# A minibinder for a Strongyloidea AMP-binding enzyme C-terminal domain-containing protein

The target was an AMP-binding enzyme C-terminal domain-containing protein from Strongyloidea.

Target sequence: MDEEGSIEIVANKEDLIYDNNNGLVEHWNIERLLNQNDLIKGVQVVSIGRGQPVTAVCVLRNSQTNISHVRSELVAMCKKHMFPIPDRFAFVHDFPRIHTKIQKYRIREMLREGRISVY

Starting binder sequence: GSSKIYDWALLINGKYYIITVRVDKNGEVELLKLVPVKKSPKKTKAVVNDDDDFLSDKEYKKIKKQVAKAIKKHLQ

All structures and binding effects described here were computed, not measured.

## The binder's loop and strands

Round 1 made the swap K39Y in a binder loop, where the lysine had grazed target G23, L24 and E26. With this swap, the binder was predicted to bind far worse than the starting design, which served as the reference. Y39 hydrogen-bonded to target E26, but the pose shifted: binder Y16 lost its contacts with target L24 and E26, and binder K38 its backbone bond to L24. Accommodating the ring may have disturbed the wider interface.

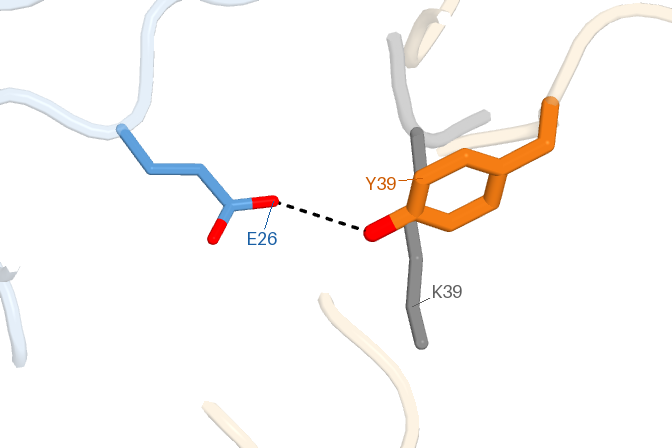
K39Y beside target E26, with the old binder laid onto the new pose, the old side chain gray, the new one orange and the target's residues blue. The close-ups each come from a single predicted structure, whose polar contacts are dashed; the text counts only contacts that most of the models share.

Round 2 combined Y16F, K39E and K42D. Y16, on the binder's second strand, had lain against target L24, E26 and W28 and hydrogen-bonded to E26; K39 had made only glancing contacts and K42 no lasting ones. Compared with the reference, the swaps were predicted to reduce affinity. F16 lost the hydrogen bond and the L24 contact, neither acid engaged the target, and binder K38 lost its backbone bond. The missing hydroxyl or added negative charge near target E26 may have contributed.

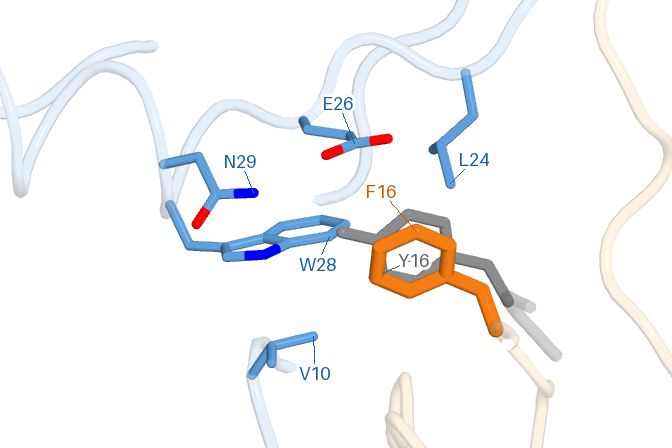
Y16F among target V10, L24, E26, W28 and N29.

Round 3 introduced K4I, A9V and K39P. A9, on the binder's first strand, had paired its backbone with target V10 and A11 and touched L16, while binder K4 had no stable partner. Relative to the reference, the swaps made a poorer predicted binder. V9 added packing against target V10 and A11, and contacts at the other two positions were unchanged, leaving the decline unexplained.

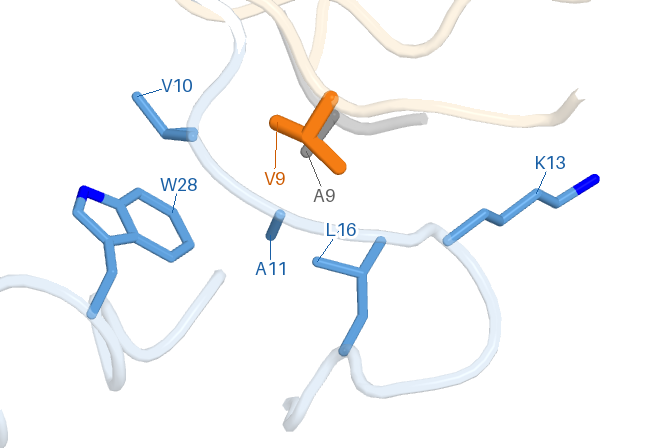
A9V with target V10, A11, K13, L16 and W28.

Round 4 made D7E alone. The first-strand aspartate had rested against target K13 and shared a backbone hydrogen bond with it. The variant's affinity appeared higher in the prediction, and it became the reference. E7 kept those contacts and added a salt bridge to K13, probably because its extra methylene brought the carboxylate within reach of the amine.

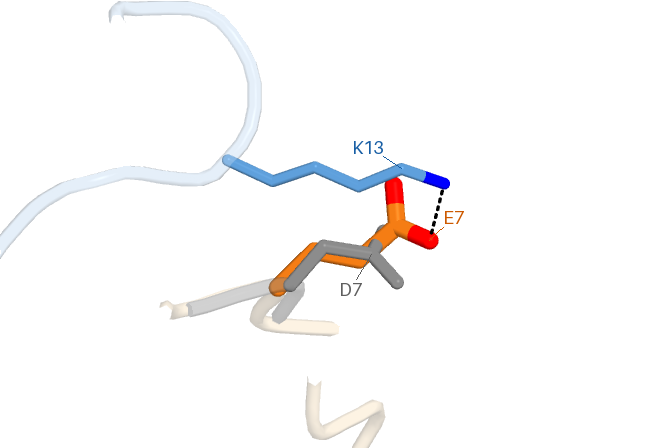
D7E beside target K13.

Round 5 paired K39P in the loop with V67M in the second helix, where the valine had brushed target I7. Once both were in the sequence, predicted affinity was about unchanged, and neither was kept. Both positions remained marginal to the interface. New contacts elsewhere, including a hydrogen bond from binder T44 to target E26, brought no evident benefit.

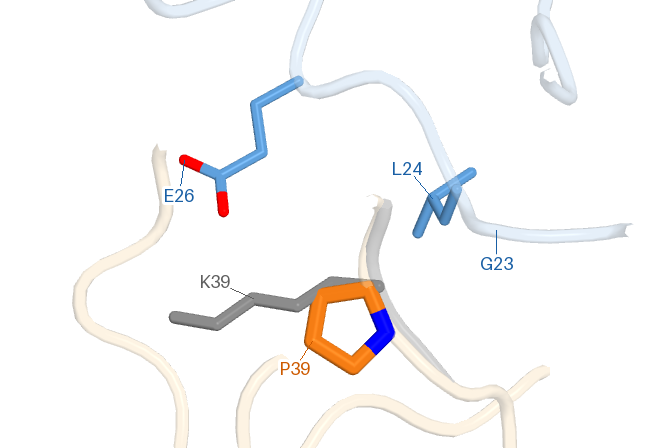
K39P near target G23, L24 and E26.

Round 6 combined A9V, N13V and Q66K. Binder A9 had touched target L16, binder N13 had hydrogen-bonded to the backbone of target S6, and binder Q66 had leaned on target I7. With these swaps, the binder was expected to bind far worse. V9 again added packing, but V13 lost the bonds to S6 and K66 only skimmed target G5 and I7. Fraying just beyond the first strand was a plausible cause, though no swap was isolated.

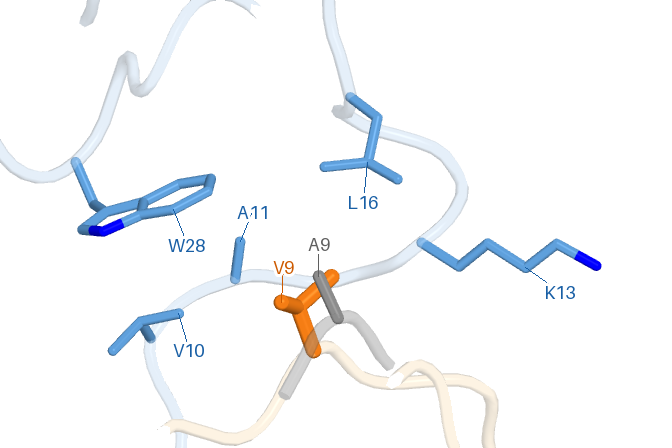
A9V among target V10, A11, K13, L16 and W28.

Round 7 changed the first strand with E7W, L10K and L11A. The old residues had supplied, respectively, the salt bridge to target K13, packing against I9 and a backbone bond to E8. Compared with the reference, the set was predicted to reduce affinity greatly. The variant could not be placed reliably on the target, so its contacts were unknown. Losing a charge pair and a nonpolar contact together may have undermined the strand pairing.

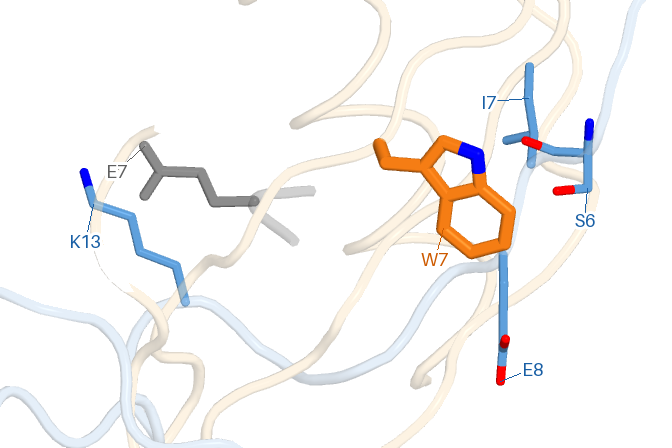
E7W, with the variant laid onto the earlier design's pose, and target S6, I7, E8 and K13.

Round 8 brought V37L, K38N and K69I. In the binder loop, V37 had touched target L24, and K38 had met target G23 and bonded to the L24 backbone; binder K69 had no lasting contact. Relative to the reference, the result was a roughly equivalent predicted binder and was set aside. L37 moved to target Y18, while binder N38 and S40 let go of the target, suggesting that the loop's grip was partly dispensable.

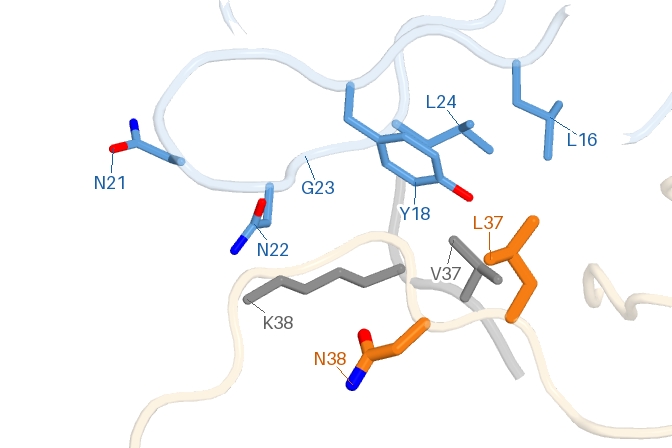
V37L and K38N with target L16, Y18, N21, N22, G23 and L24.

## The paired strand and its surroundings

Round 9 combined A9L, P41S and I71V. The methyl of binder A9 had reached only target L16, while P41 and I71 had lightly touched target D19 and I9, respectively. The variant's modelled affinity appeared higher, and it became the reference. L9 kept the backbone pairing and contacted target V10, A11, L16, L24 and W28; S41 and V71 stayed peripheral. Filling this nonpolar patch was the likeliest explanation, although leucine was not tested alone.

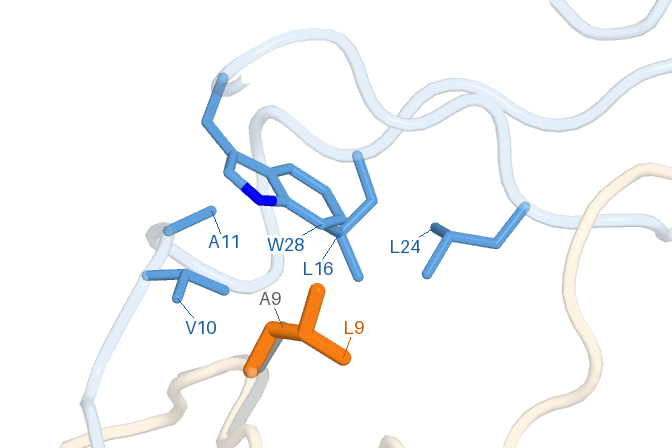
A9L with target V10, A11, L16, L24 and W28.

Round 10 made L11R, at a first-strand position that had bonded to target E8 through the backbone. With arginine in place, predicted affinity was essentially unchanged, and the reference stood. R11 added a salt bridge to E8 and contact with target V10 but approached target R32, so attraction and repulsion may have cancelled.

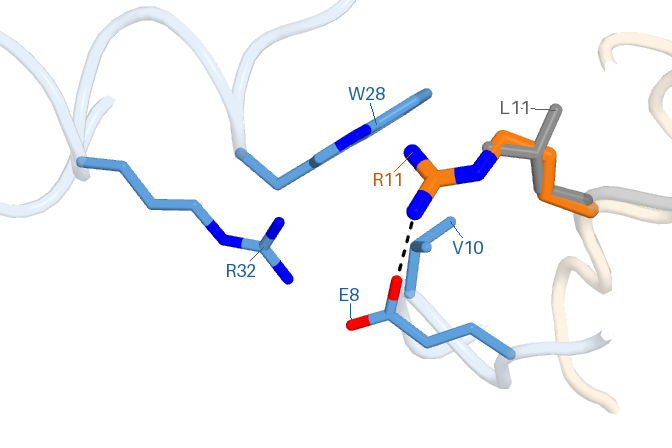
L11R among target E8, V10, W28 and R32.

Round 11 tested K39P alone, the lysine having formed a salt bridge with target E26 in this reference. Given proline, the binder was predicted to bind about equally well, and the swap was not kept. P39 lay against target L24 and E26, while binder Y16 lost its contacts with both. The new packing may have offset those losses.

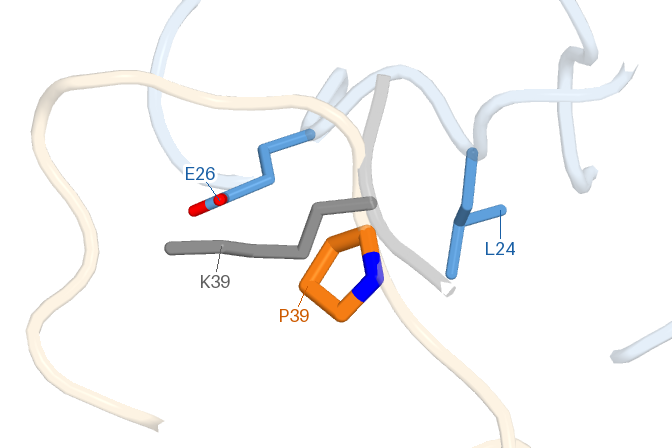
K39P beside target L24 and E26.

Round 12 paired N13Q with S40A. Binder N13 had bonded to target S6, and binder S40 had hydrogen-bonded to target D19 and L24 while touching G23 and V25. Compared with the reference, the pair was predicted roughly to preserve affinity and was not adopted. The side-chain hydrogen bonds disappeared but the backbone ones survived, suggesting that the former added little.

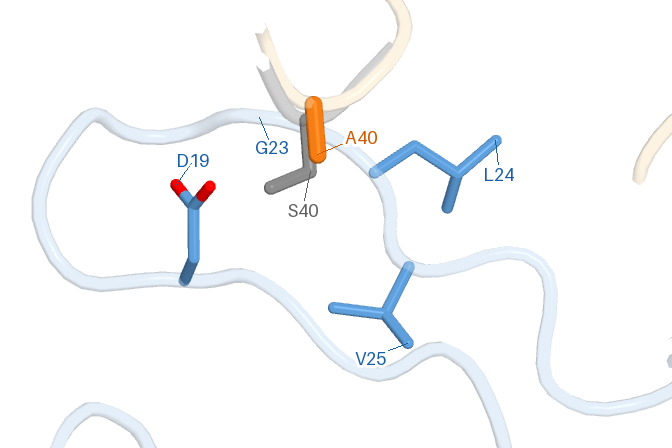
S40A with target D19, G23, L24 and V25.

Round 13 made L9D and L10V. Binder L9 had occupied the nonpolar patch, and L10 had covered target I7 and I9. Relative to the reference, these swaps made a far poorer predicted binder. D9 kept its backbone bonds but no longer packed against target A11, L24 or W28, and binder V10 lost target I7. Burying a carboxylate is costly, and both that and the reduced packing probably contributed.

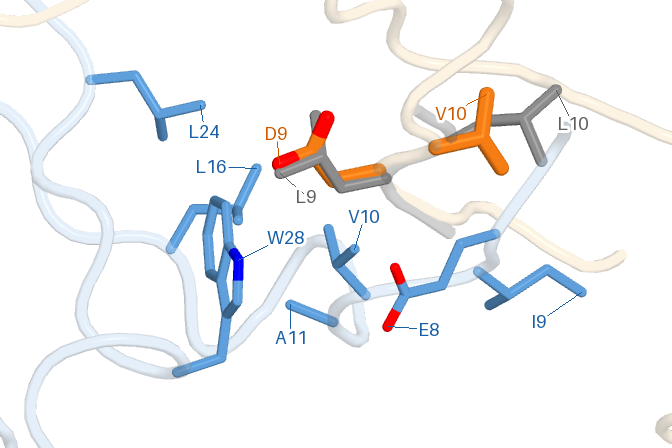
L9D and L10V with target E8, I9, V10, A11, L16, L24 and W28.

Round 14 made L10K alone, replacing the leucine over target I7 and I9. The variant's computed affinity appeared far lower than that of the reference. K10 still touched both isoleucines and even hydrogen-bonded to the backbone of target E8. That bond probably could not repay the cost of drawing a charged side chain out of water onto a nonpolar surface.

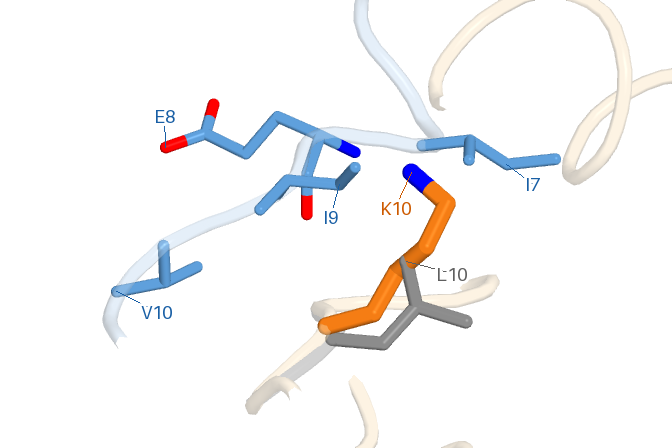
L10K beside target I7, E8, I9 and V10.

Round 15 combined I18V, V37L and V71I. On the binder's second strand, I18 had contacted target K13 and L16; V37 had met target L24, and V71 had grazed target I9. Once these swaps were in, predicted affinity was lower. V18 no longer reached L16, L37 only brushed target Y18 and L24, binder L9 lost L24, and the loop shed hydrogen bonds. Looser packing around the nonpolar patch may have been responsible.

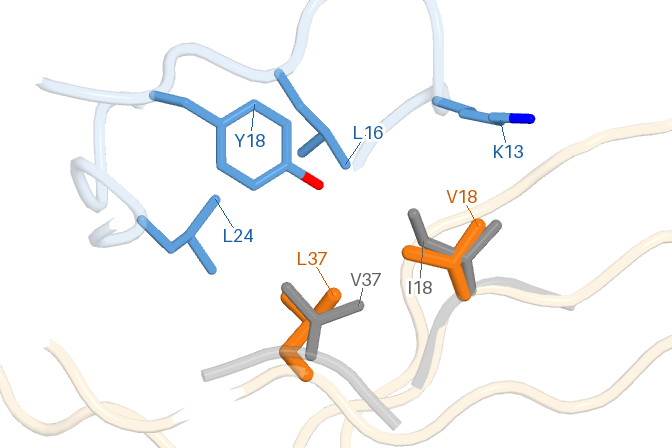
I18V and V37L with target K13, L16, Y18 and L24.

## The second helix and the interface rim

Round 16 paired N13Q with Q66N. Binder N13 had bonded to target S6, while Q66 had touched target I7 and hydrogen-bonded to the E4 backbone. With both swaps, the binder was expected to bind about equally well, so the reference stayed. Q13 kept the backbone bond and touched E4, while N66 retained only I7. The lost side-chain bonds again seemed to matter little.

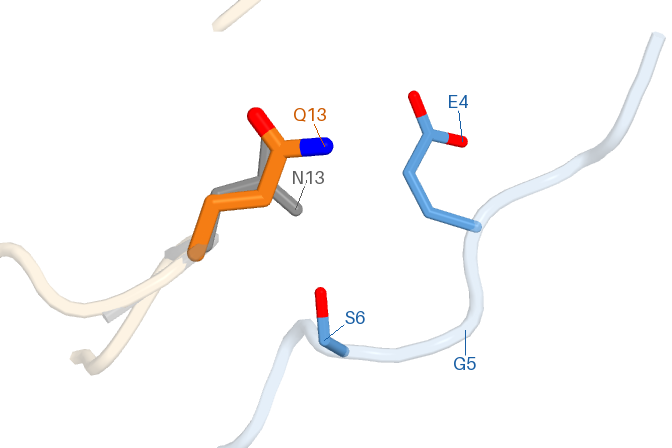
N13Q near target E4, G5 and S6.

Round 17 made L10F and A70Y. Binder L10 had rested on target I7 and I9, which A70, on the second helix, had scarcely reached. Compared with the reference, the pair was predicted to enhance affinity, and both swaps were carried forward. F10 held both isoleucines, and Y70 lay across target I7, E8 and I9, hydrogen-bonding to the I9 backbone. The rings probably covered this surface more fully, though their shares were not separated.

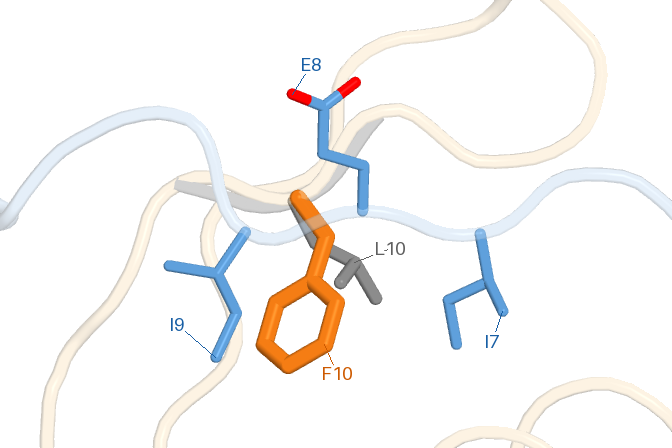
L10F beside target I7, E8 and I9.

Round 18 introduced Y16R, K38Q and K69H. Binder Y16 had contacted target L24, E26 and W28, K38 had bonded to the L24 backbone, and K69 had no stable partner. Relative to the new reference, the variant was an about equivalent predicted binder and was not kept. R16 lost W28 but formed a salt bridge with E26, perhaps in compensation. Q38 preserved the backbone bond, and H69 stayed unengaged.

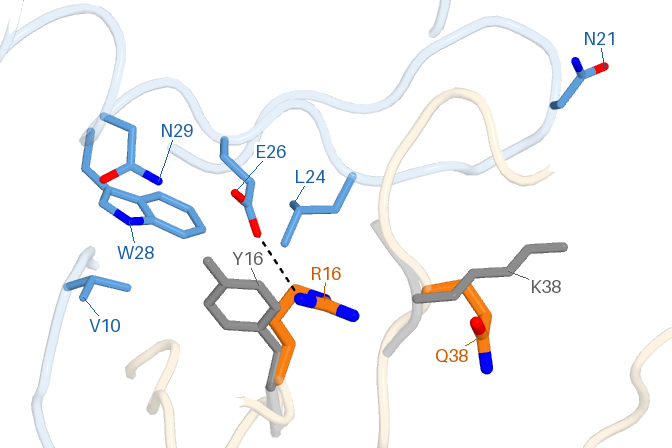
Y16R and K38Q with target V10, N21, L24, E26, W28 and N29.

Round 19 combined S2L, S40A and Y70V. Binder S2 had made no lasting contact, S40 had engaged target D19, G23 and L24, and Y70 had spanned target I7 to I9. The variant's predicted affinity appeared about the same, and the reference remained. L2 stayed free, A40 lost the D19 bond, and V70 kept only the packing against I7 and I9. The tyrosine's hydrogen bond therefore seemed inessential.

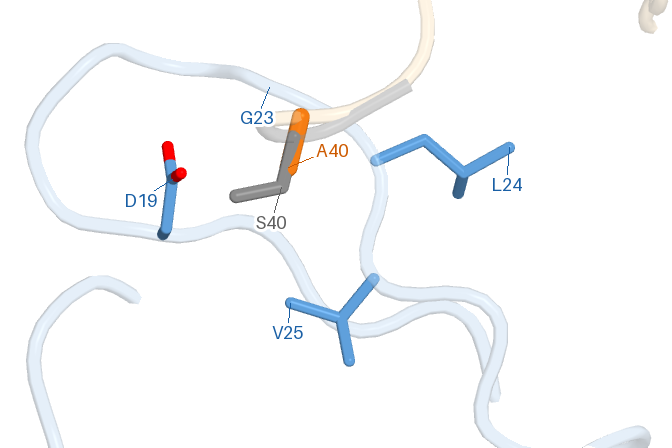
S40A among target D19, G23, L24 and V25.

## The interface as a whole

The best design came from round 17. It carried D7E, A9L, L10F, P41S, A70Y and I71V, had a confidently modelled interface, and was predicted to bind far better than the starting design.

Final binder sequence: GSSKIYEWLFLINGKYYIITVRVDKNGEVELLKLVPVKKSSKKTKAVVNDDDDFLSDKEYKKIKKQVAKYVKKHLQ

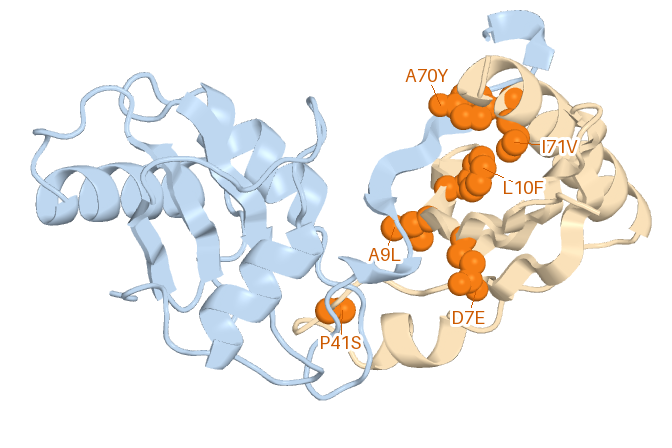
The whole final complex, with the target pale blue, the binder pale orange and the side chains that differ from the start as orange spheres.

The predictions favored a binder whose residues 7 to 13 paired backbone to backbone with target S6 to K13. Along that stretch they favored glutamate at position 7, reaching target K13, and leucine at 9, in the patch around target V10, L16, L24 and W28. Target I7 and I9 were best served by a large nonpolar residue at binder position 10, with tyrosine or valine nearby at 70. Only the glutamate's benefit was isolated; the other gains came in combinations.

The rim was more permissive. Binder positions 13 and 40 accepted swaps that preserved their backbone bonds, position 11 accepted arginine, and position 16 accepted tyrosine or arginine facing target E26. The clearest things to avoid were lysine at binder position 10 and tyrosine at 39. Combined swaps also argued, less directly, against aspartate or valine at 9, valine at 13 or 18, and phenylalanine at 16. Overall, the predictions favored intact strand pairing, nonpolar cover for nonpolar surfaces, and charges placed where an opposite charge could meet them.